Student: The target is a MIP18 family-like domain-containing protein from Pseudomonadota.

Target sequence: MSLPSEDALRGALRTVIDPEVGLNIVDLGLVYGIDLHDGGVTVRLTMTSPACPMGDLVMDEARAALEPLVPDPYDLELQLVWEPPWSPALMTPGAKATLGWDE

Starting nanobody: EVQLLESGGGEVQPGGSLRLSCAASGFTDEKYFSSWYRQAPGKQREWVSTIFGNGNTNYAESVKGRFTISRDNAKNTLYLQMSSLRAEDTAVYYCATVAIERIGGLDMMVYYWGQGTLVTVKP

Tutor: All structures and outcomes here are computed rather than measured, with each effect judged by comparing predicted interfaces.

Student: Does Tyr111His in the nanobody give stronger predicted binding than the start?

Tutor: No, predicted binding weakens. Tyr111, in the CDR3 loop, hydrogen-bonds to the target's Glu20 and lies against Ser49, Ala51 and Cys52. The mutant cannot be placed reliably, so we can only infer that the shorter histidine fails to span this site. Tyrosine stays.

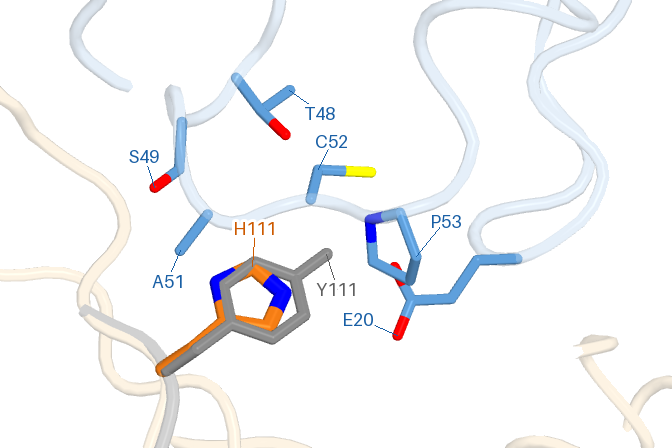
Tyr111His laid onto the earlier pose, with the old side chain gray, the new one orange, and target residues including Glu20, Ser49, Ala51 and Cys52 blue. In every panel, a dashed line is a polar contact in that particular model; the description keeps to bonds found in a majority of the models.

Student: How would you characterise the impact of Phe33Asn on the bound state?

Tutor: The modelled complex is greatly destabilised. Phe33 in CDR1 rests against the target's Glu20, Val21 and Trp101. With asparagine the pose is uncertain, but a small polar group is probably a poor substitute against that largely hydrophobic surface.

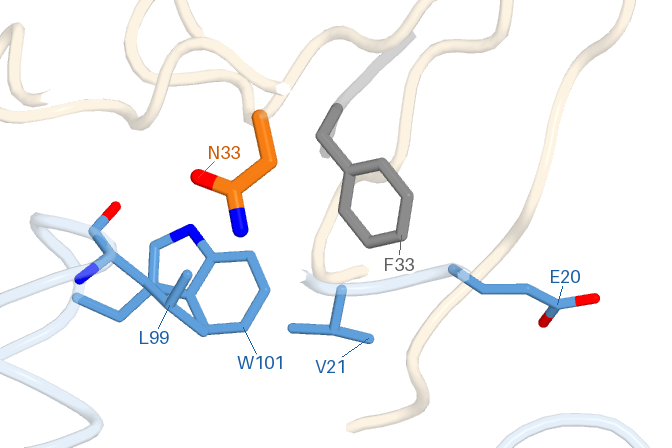
Phe33Asn with target residues Glu20, Val21, Leu99 and Trp101.

Student: Quick check on Phe52Leu: gain, loss, or wash?

Tutor: A predicted gain, making this the best design so far. In CDR2, leucine keeps phenylalanine's contacts with the target's Val21 and Leu99 and adds Thr98. The binder's Thr50 now packs against target Glu20, whose backbone gains a hydrogen bond from binder Asn58. In exchange, binder Asn54 leaves target Gly100, and binder Asn56 loses its bond to the Thr98 backbone. The smaller hydrophobic side chain may let the loop settle better.

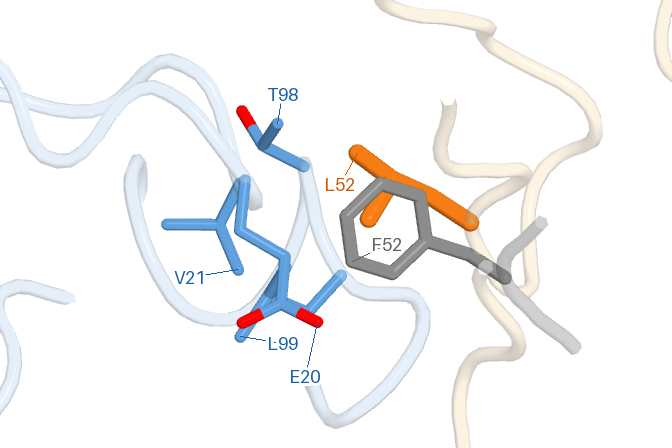
Phe52Leu with target residues Glu20, Val21, Thr98 and Leu99.

Student: With Leu52 carried forward, what is the verdict on Arg102Pro?

Tutor: Neutral in the prediction, so it is not kept. Neither residue at this CDR3 position touches the target consistently, which may be why so drastic a swap is tolerated.

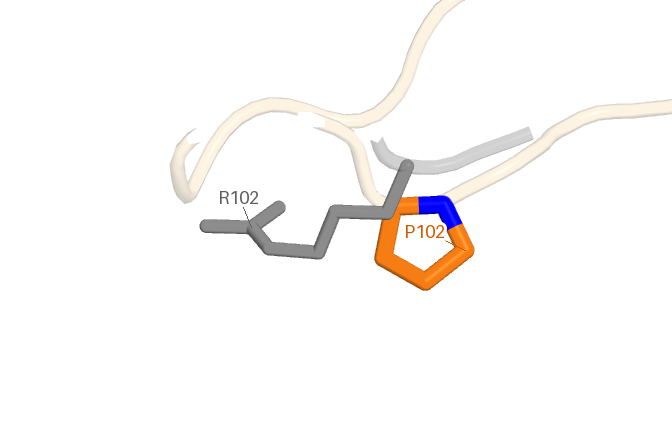
Arg102Pro, with no target residue near enough to draw.

Student: Does Ser35Arg strengthen predicted binding over the best design so far?

Tutor: No, binding is expected to weaken sharply. Ser35 in CDR1 hydrogen-bonds to the target's Glu20. Arginine might seem a natural partner for glutamate, yet no dependable pose emerges. It is probably too bulky for the space serine occupies.

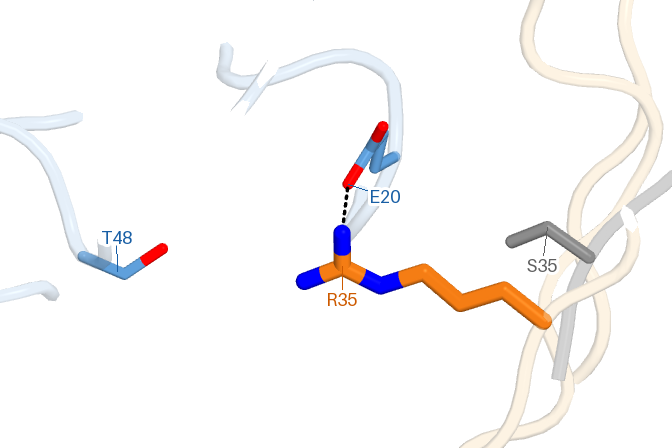
Ser35Arg with target residues Glu20 and Thr48.

Student: How does Met109Gln affect the bound state?

Tutor: Its computed stability is about the same. Met109 in CDR3 contacts the target's Thr48, Trp86 and Trp101, and its backbone hydrogen-bonds to Ser49. Glutamine gives up Trp101 and Ser49 but keeps the other packing and adds a hydrogen bond to Thr48, which may compensate. Methionine stays.

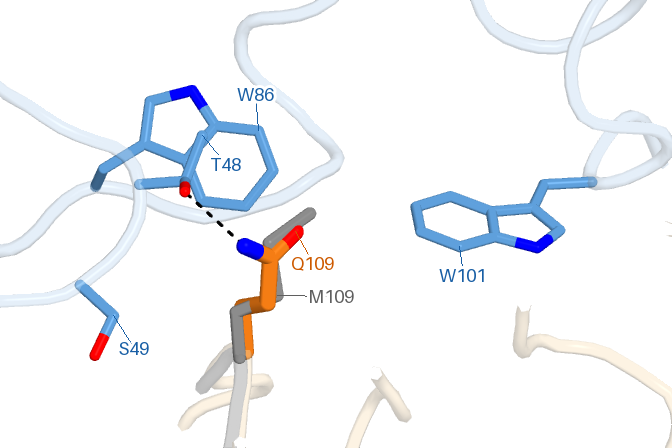
Met109Gln with target residues Thr48, Ser49, Trp86 and Trp101.

Student: Is Leu106Pro a gain, a loss, or a wash?

Tutor: A predicted wash, and not adopted. Leu106 in CDR3 only grazes the target's Pro85, and proline makes no lasting contact, so there seems little to lose.

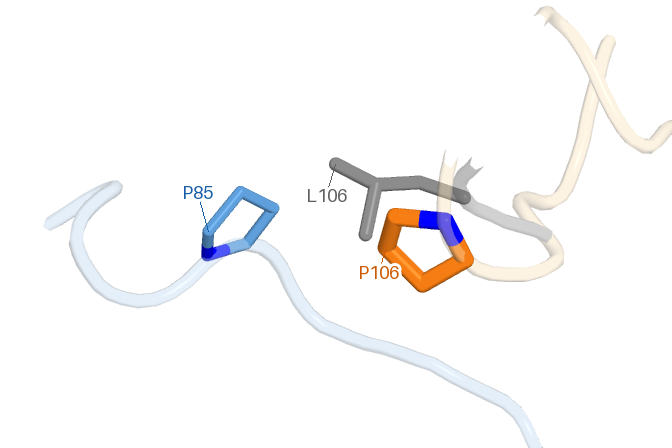
Leu106Pro with target residue Pro85.

Student: Verdict on Ile100Phe?

Tutor: Neutral, as modelled. Ile100 in CDR3 sits against the target's Pro88 and Trp101. Phenylalanine keeps both and also reaches Trp86, but the added contact brings no clear benefit, so isoleucine remains.

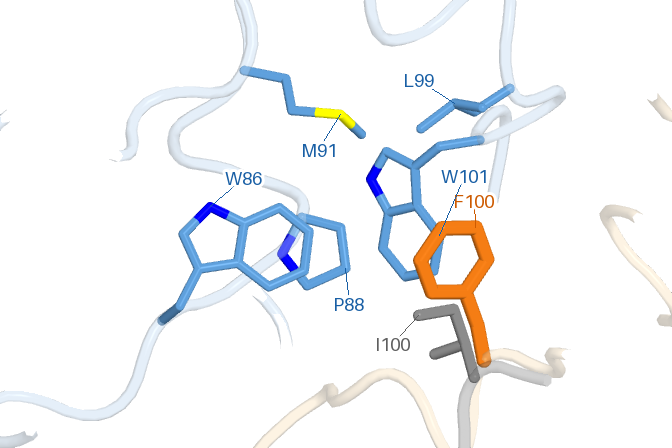
Ile100Phe with target residues including Trp86, Pro88 and Trp101.

Student: Does Tyr111Trp bring stronger predicted binding?

Tutor: No, it is predicted to be far weaker. Tryptophan still covers the target's Ala51, Cys52 and Pro53, but merely leans on Glu20 where tyrosine makes a hydrogen bond. Together with the histidine result, this suggests that an aromatic ring is not enough, and that the position of tyrosine's hydroxyl matters.

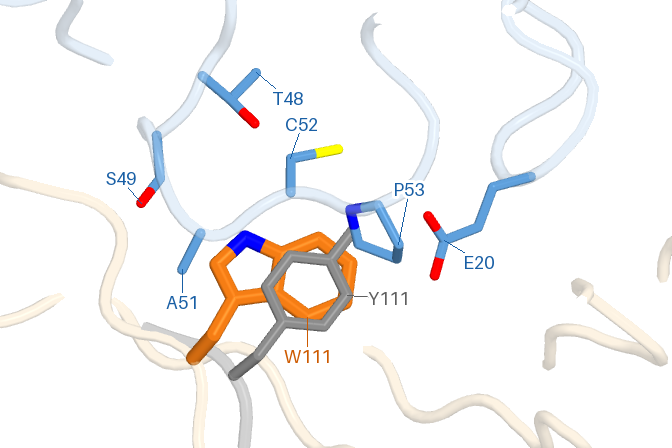
Tyr111Trp with target residues including Glu20, Ala51, Cys52 and Pro53.

Student: What does Tyr32Gln do to the bound state?

Tutor: Predicted stability is essentially unaltered, and the mutation is set aside. Tyrosine and glutamine at this CDR1 position both just brush the target's Trp101.

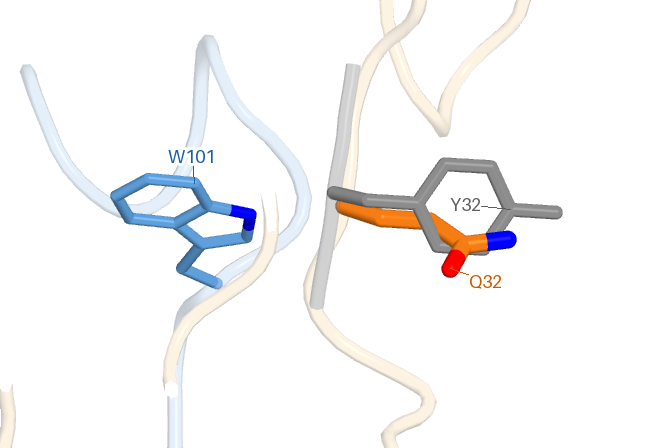
Tyr32Gln with target residue Trp101.

Student: Gain, loss, or wash for Ile100Leu?

Tutor: A wash in the prediction, so isoleucine stays. Leucine meets the same target residues, Pro88 and Trp101, and this hydrophobic patch seems indifferent to where the side chain branches.

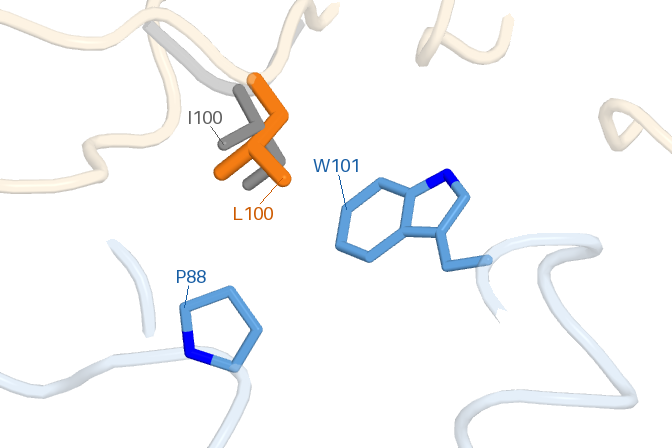
Ile100Leu with target residues Pro88 and Trp101.

Student: Your verdict on Met109Asp?

Tutor: Strongly detrimental, by prediction. Like glutamine, aspartate hydrogen-bonds to the target's Thr48 and packs against Thr48 and Trp86, while losing Trp101 and Ser49. Since glutamine is tolerated, these contacts do not explain the drop. The cost may come from partly burying a negative charge on a shorter side chain.

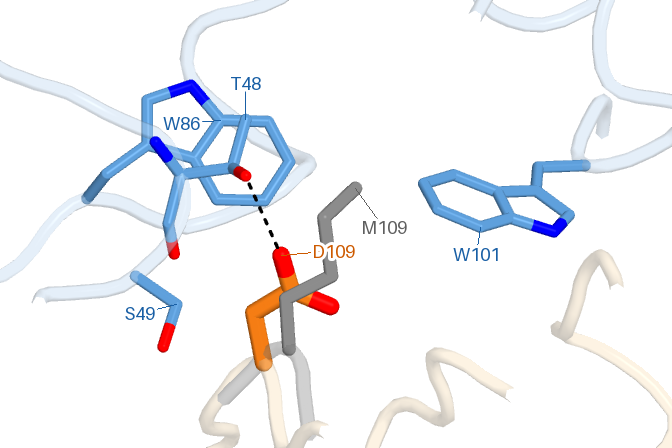
Met109Asp with target residues Thr48, Ser49, Trp86 and Trp101.

Student: Is Ile100Val expected to bind more strongly than the best design so far?

Tutor: No, predicted binding roughly matches it, and valine is not kept. Though smaller, it still reaches the target's Pro88 and Trp101, as does every hydrophobic residue tried here.

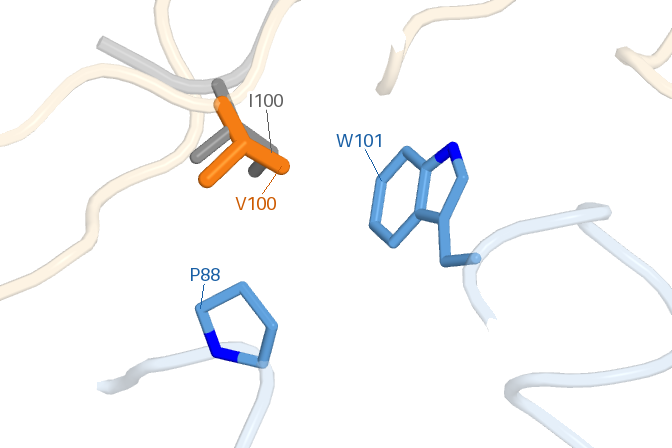
Ile100Val with target residues Pro88 and Trp101.

Student: How would you describe the effect of Tyr32Gly on the complex?

Tutor: Its modelled stability hardly changes. Glycine, like tyrosine, skims the target's Trp101, and the backbone of binder Asp107 gains a hydrogen bond to target Ser87. The ring appears dispensable, but removing it offers no advantage, so Tyr32 remains.

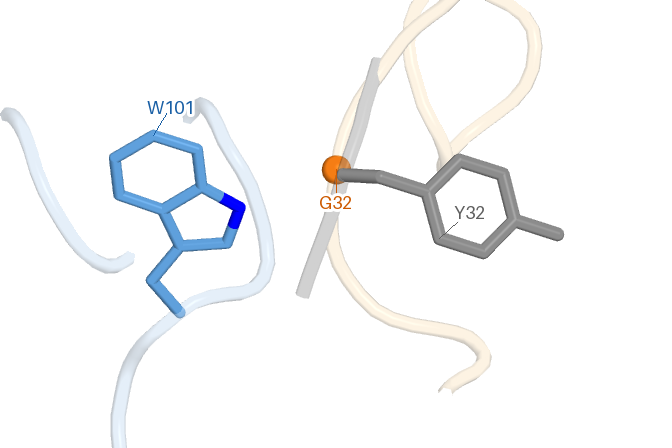
Tyr32Gly with target residue Trp101.

Student: Quick check on Gly53Lys: gain, loss, or wash?

Tutor: A computed gain, and the mutant becomes the best design so far. Gly53 in CDR2 scarcely meets the target's Leu99, and lysine only brushes Leu99 and Gly100. Elsewhere, the backbone of binder Tyr32 gains a hydrogen bond to target Trp101. The benefit may therefore be indirect, through how the loops sit.

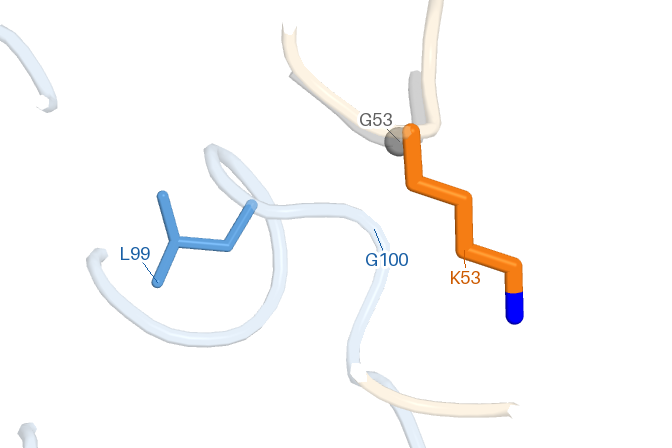
Gly53Lys with target residues Leu99 and Gly100.

Student: With Leu52 and Lys53 in place, verdict on Asp29Ser?

Tutor: Predicted to be beneficial, so it is carried forward too. Neither residue at this CDR1 position holds a contact with the target, so contacts leave the gain unexplained. Removing a negative charge might suit a target that is acidic overall, but that is conjecture.

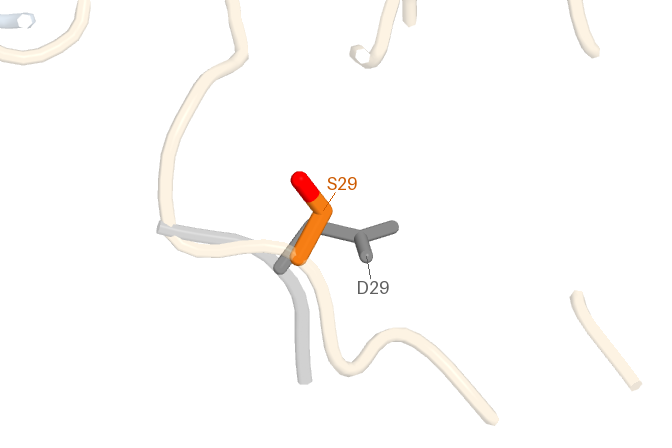
Asp29Ser, with no target residue near enough to draw.

Student: Does Lys31Ile improve predicted binding over that design?

Tutor: No, predicted binding is much weaker. Lys31 in CDR1 lies against the target's Trp101, whereas isoleucine finds no stable partner. The binder's Tyr32 and Phe33 also lose their hold on Trp101, and its Leu52 leaves target Thr98, although its Lys53 gains a hydrogen bond to the backbone of target Gly100. Lys31 stays, and may help hold this whole stretch of the target in place.

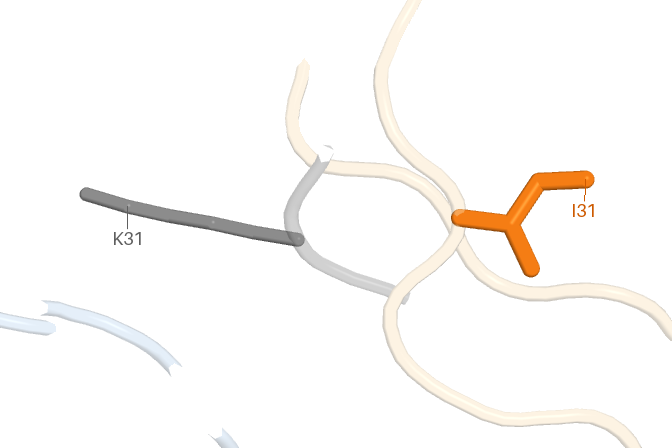
Lys31Ile, with the old binder laid onto the new pose and no target residue near enough to draw.

Student: What is the impact of Met109Ser on the bound state?

Tutor: The modelled complex is destabilised. Serine still touches the target's Thr48 and Trp86, but loses Trp101 and the backbone bond to Ser49. The bond from binder Tyr32 to Trp101 goes too. Unlike glutamine, serine offers neither length nor a hydrogen bond to Thr48, which may be why it fares worse.

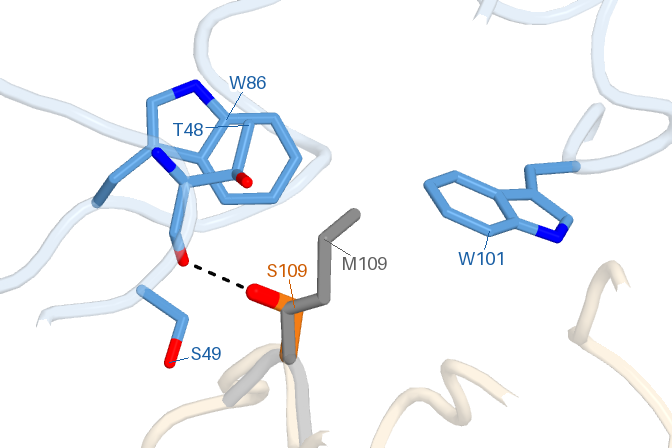
Met109Ser with target residues Thr48, Ser49, Trp86 and Trp101.

Student: Which design is best overall?

Tutor: The one carrying Asp29Ser + Phe52Leu + Gly53Lys. It is predicted to bind far better than the start, and its interface is modelled with confidence.

Its sequence is: EVQLLESGGGEVQPGGSLRLSCAASGFTSEKYFSSWYRQAPGKQREWVSTILKNGNTNYAESVKGRFTISRDNAKNTLYLQMSSLRAEDTAVYYCATVAIERIGGLDMMVYYWGQGTLVTVKP

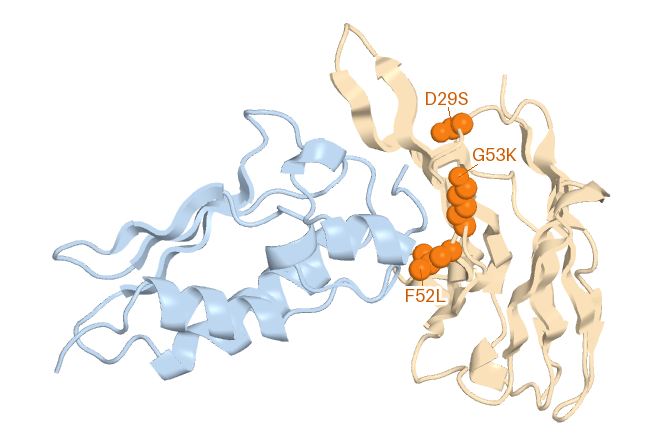
The whole final complex, with the target pale blue, the binder pale orange, and the binder's Ser29, Leu52 and Lys53 side chains as orange spheres.

Student: So what does this target want from a binder?

Tutor: The predictions favor surrounding the target's Glu20 with neutral hydrogen-bond donors. The binder's Ser35, Tyr37 and Tyr111 bond to it, while Thr50 and Asn58 engage its backbone. Keep position 35 small and 111 a tyrosine. The framework's Trp47 and Trp113 add packing nearby, though no mutant tests them.

They also favor hydrophobic cover for the target's Val21, Trp86, Pro88, Leu99 and Trp101. On the binder, that means phenylalanine at 33, leucine at 52, any of several hydrophobic residues at 100, and a long, uncharged side chain at 109, with Lys31 lying against target Trp101. Binder Lys53 and Ser29 help despite little or no direct contact, and positions 32, 102 and 106 tolerate the changes tried.

The predictions argue against a small polar residue at 33, bulk at 35, other rings at 111, isoleucine at 31, and a short or negatively charged side chain at 109.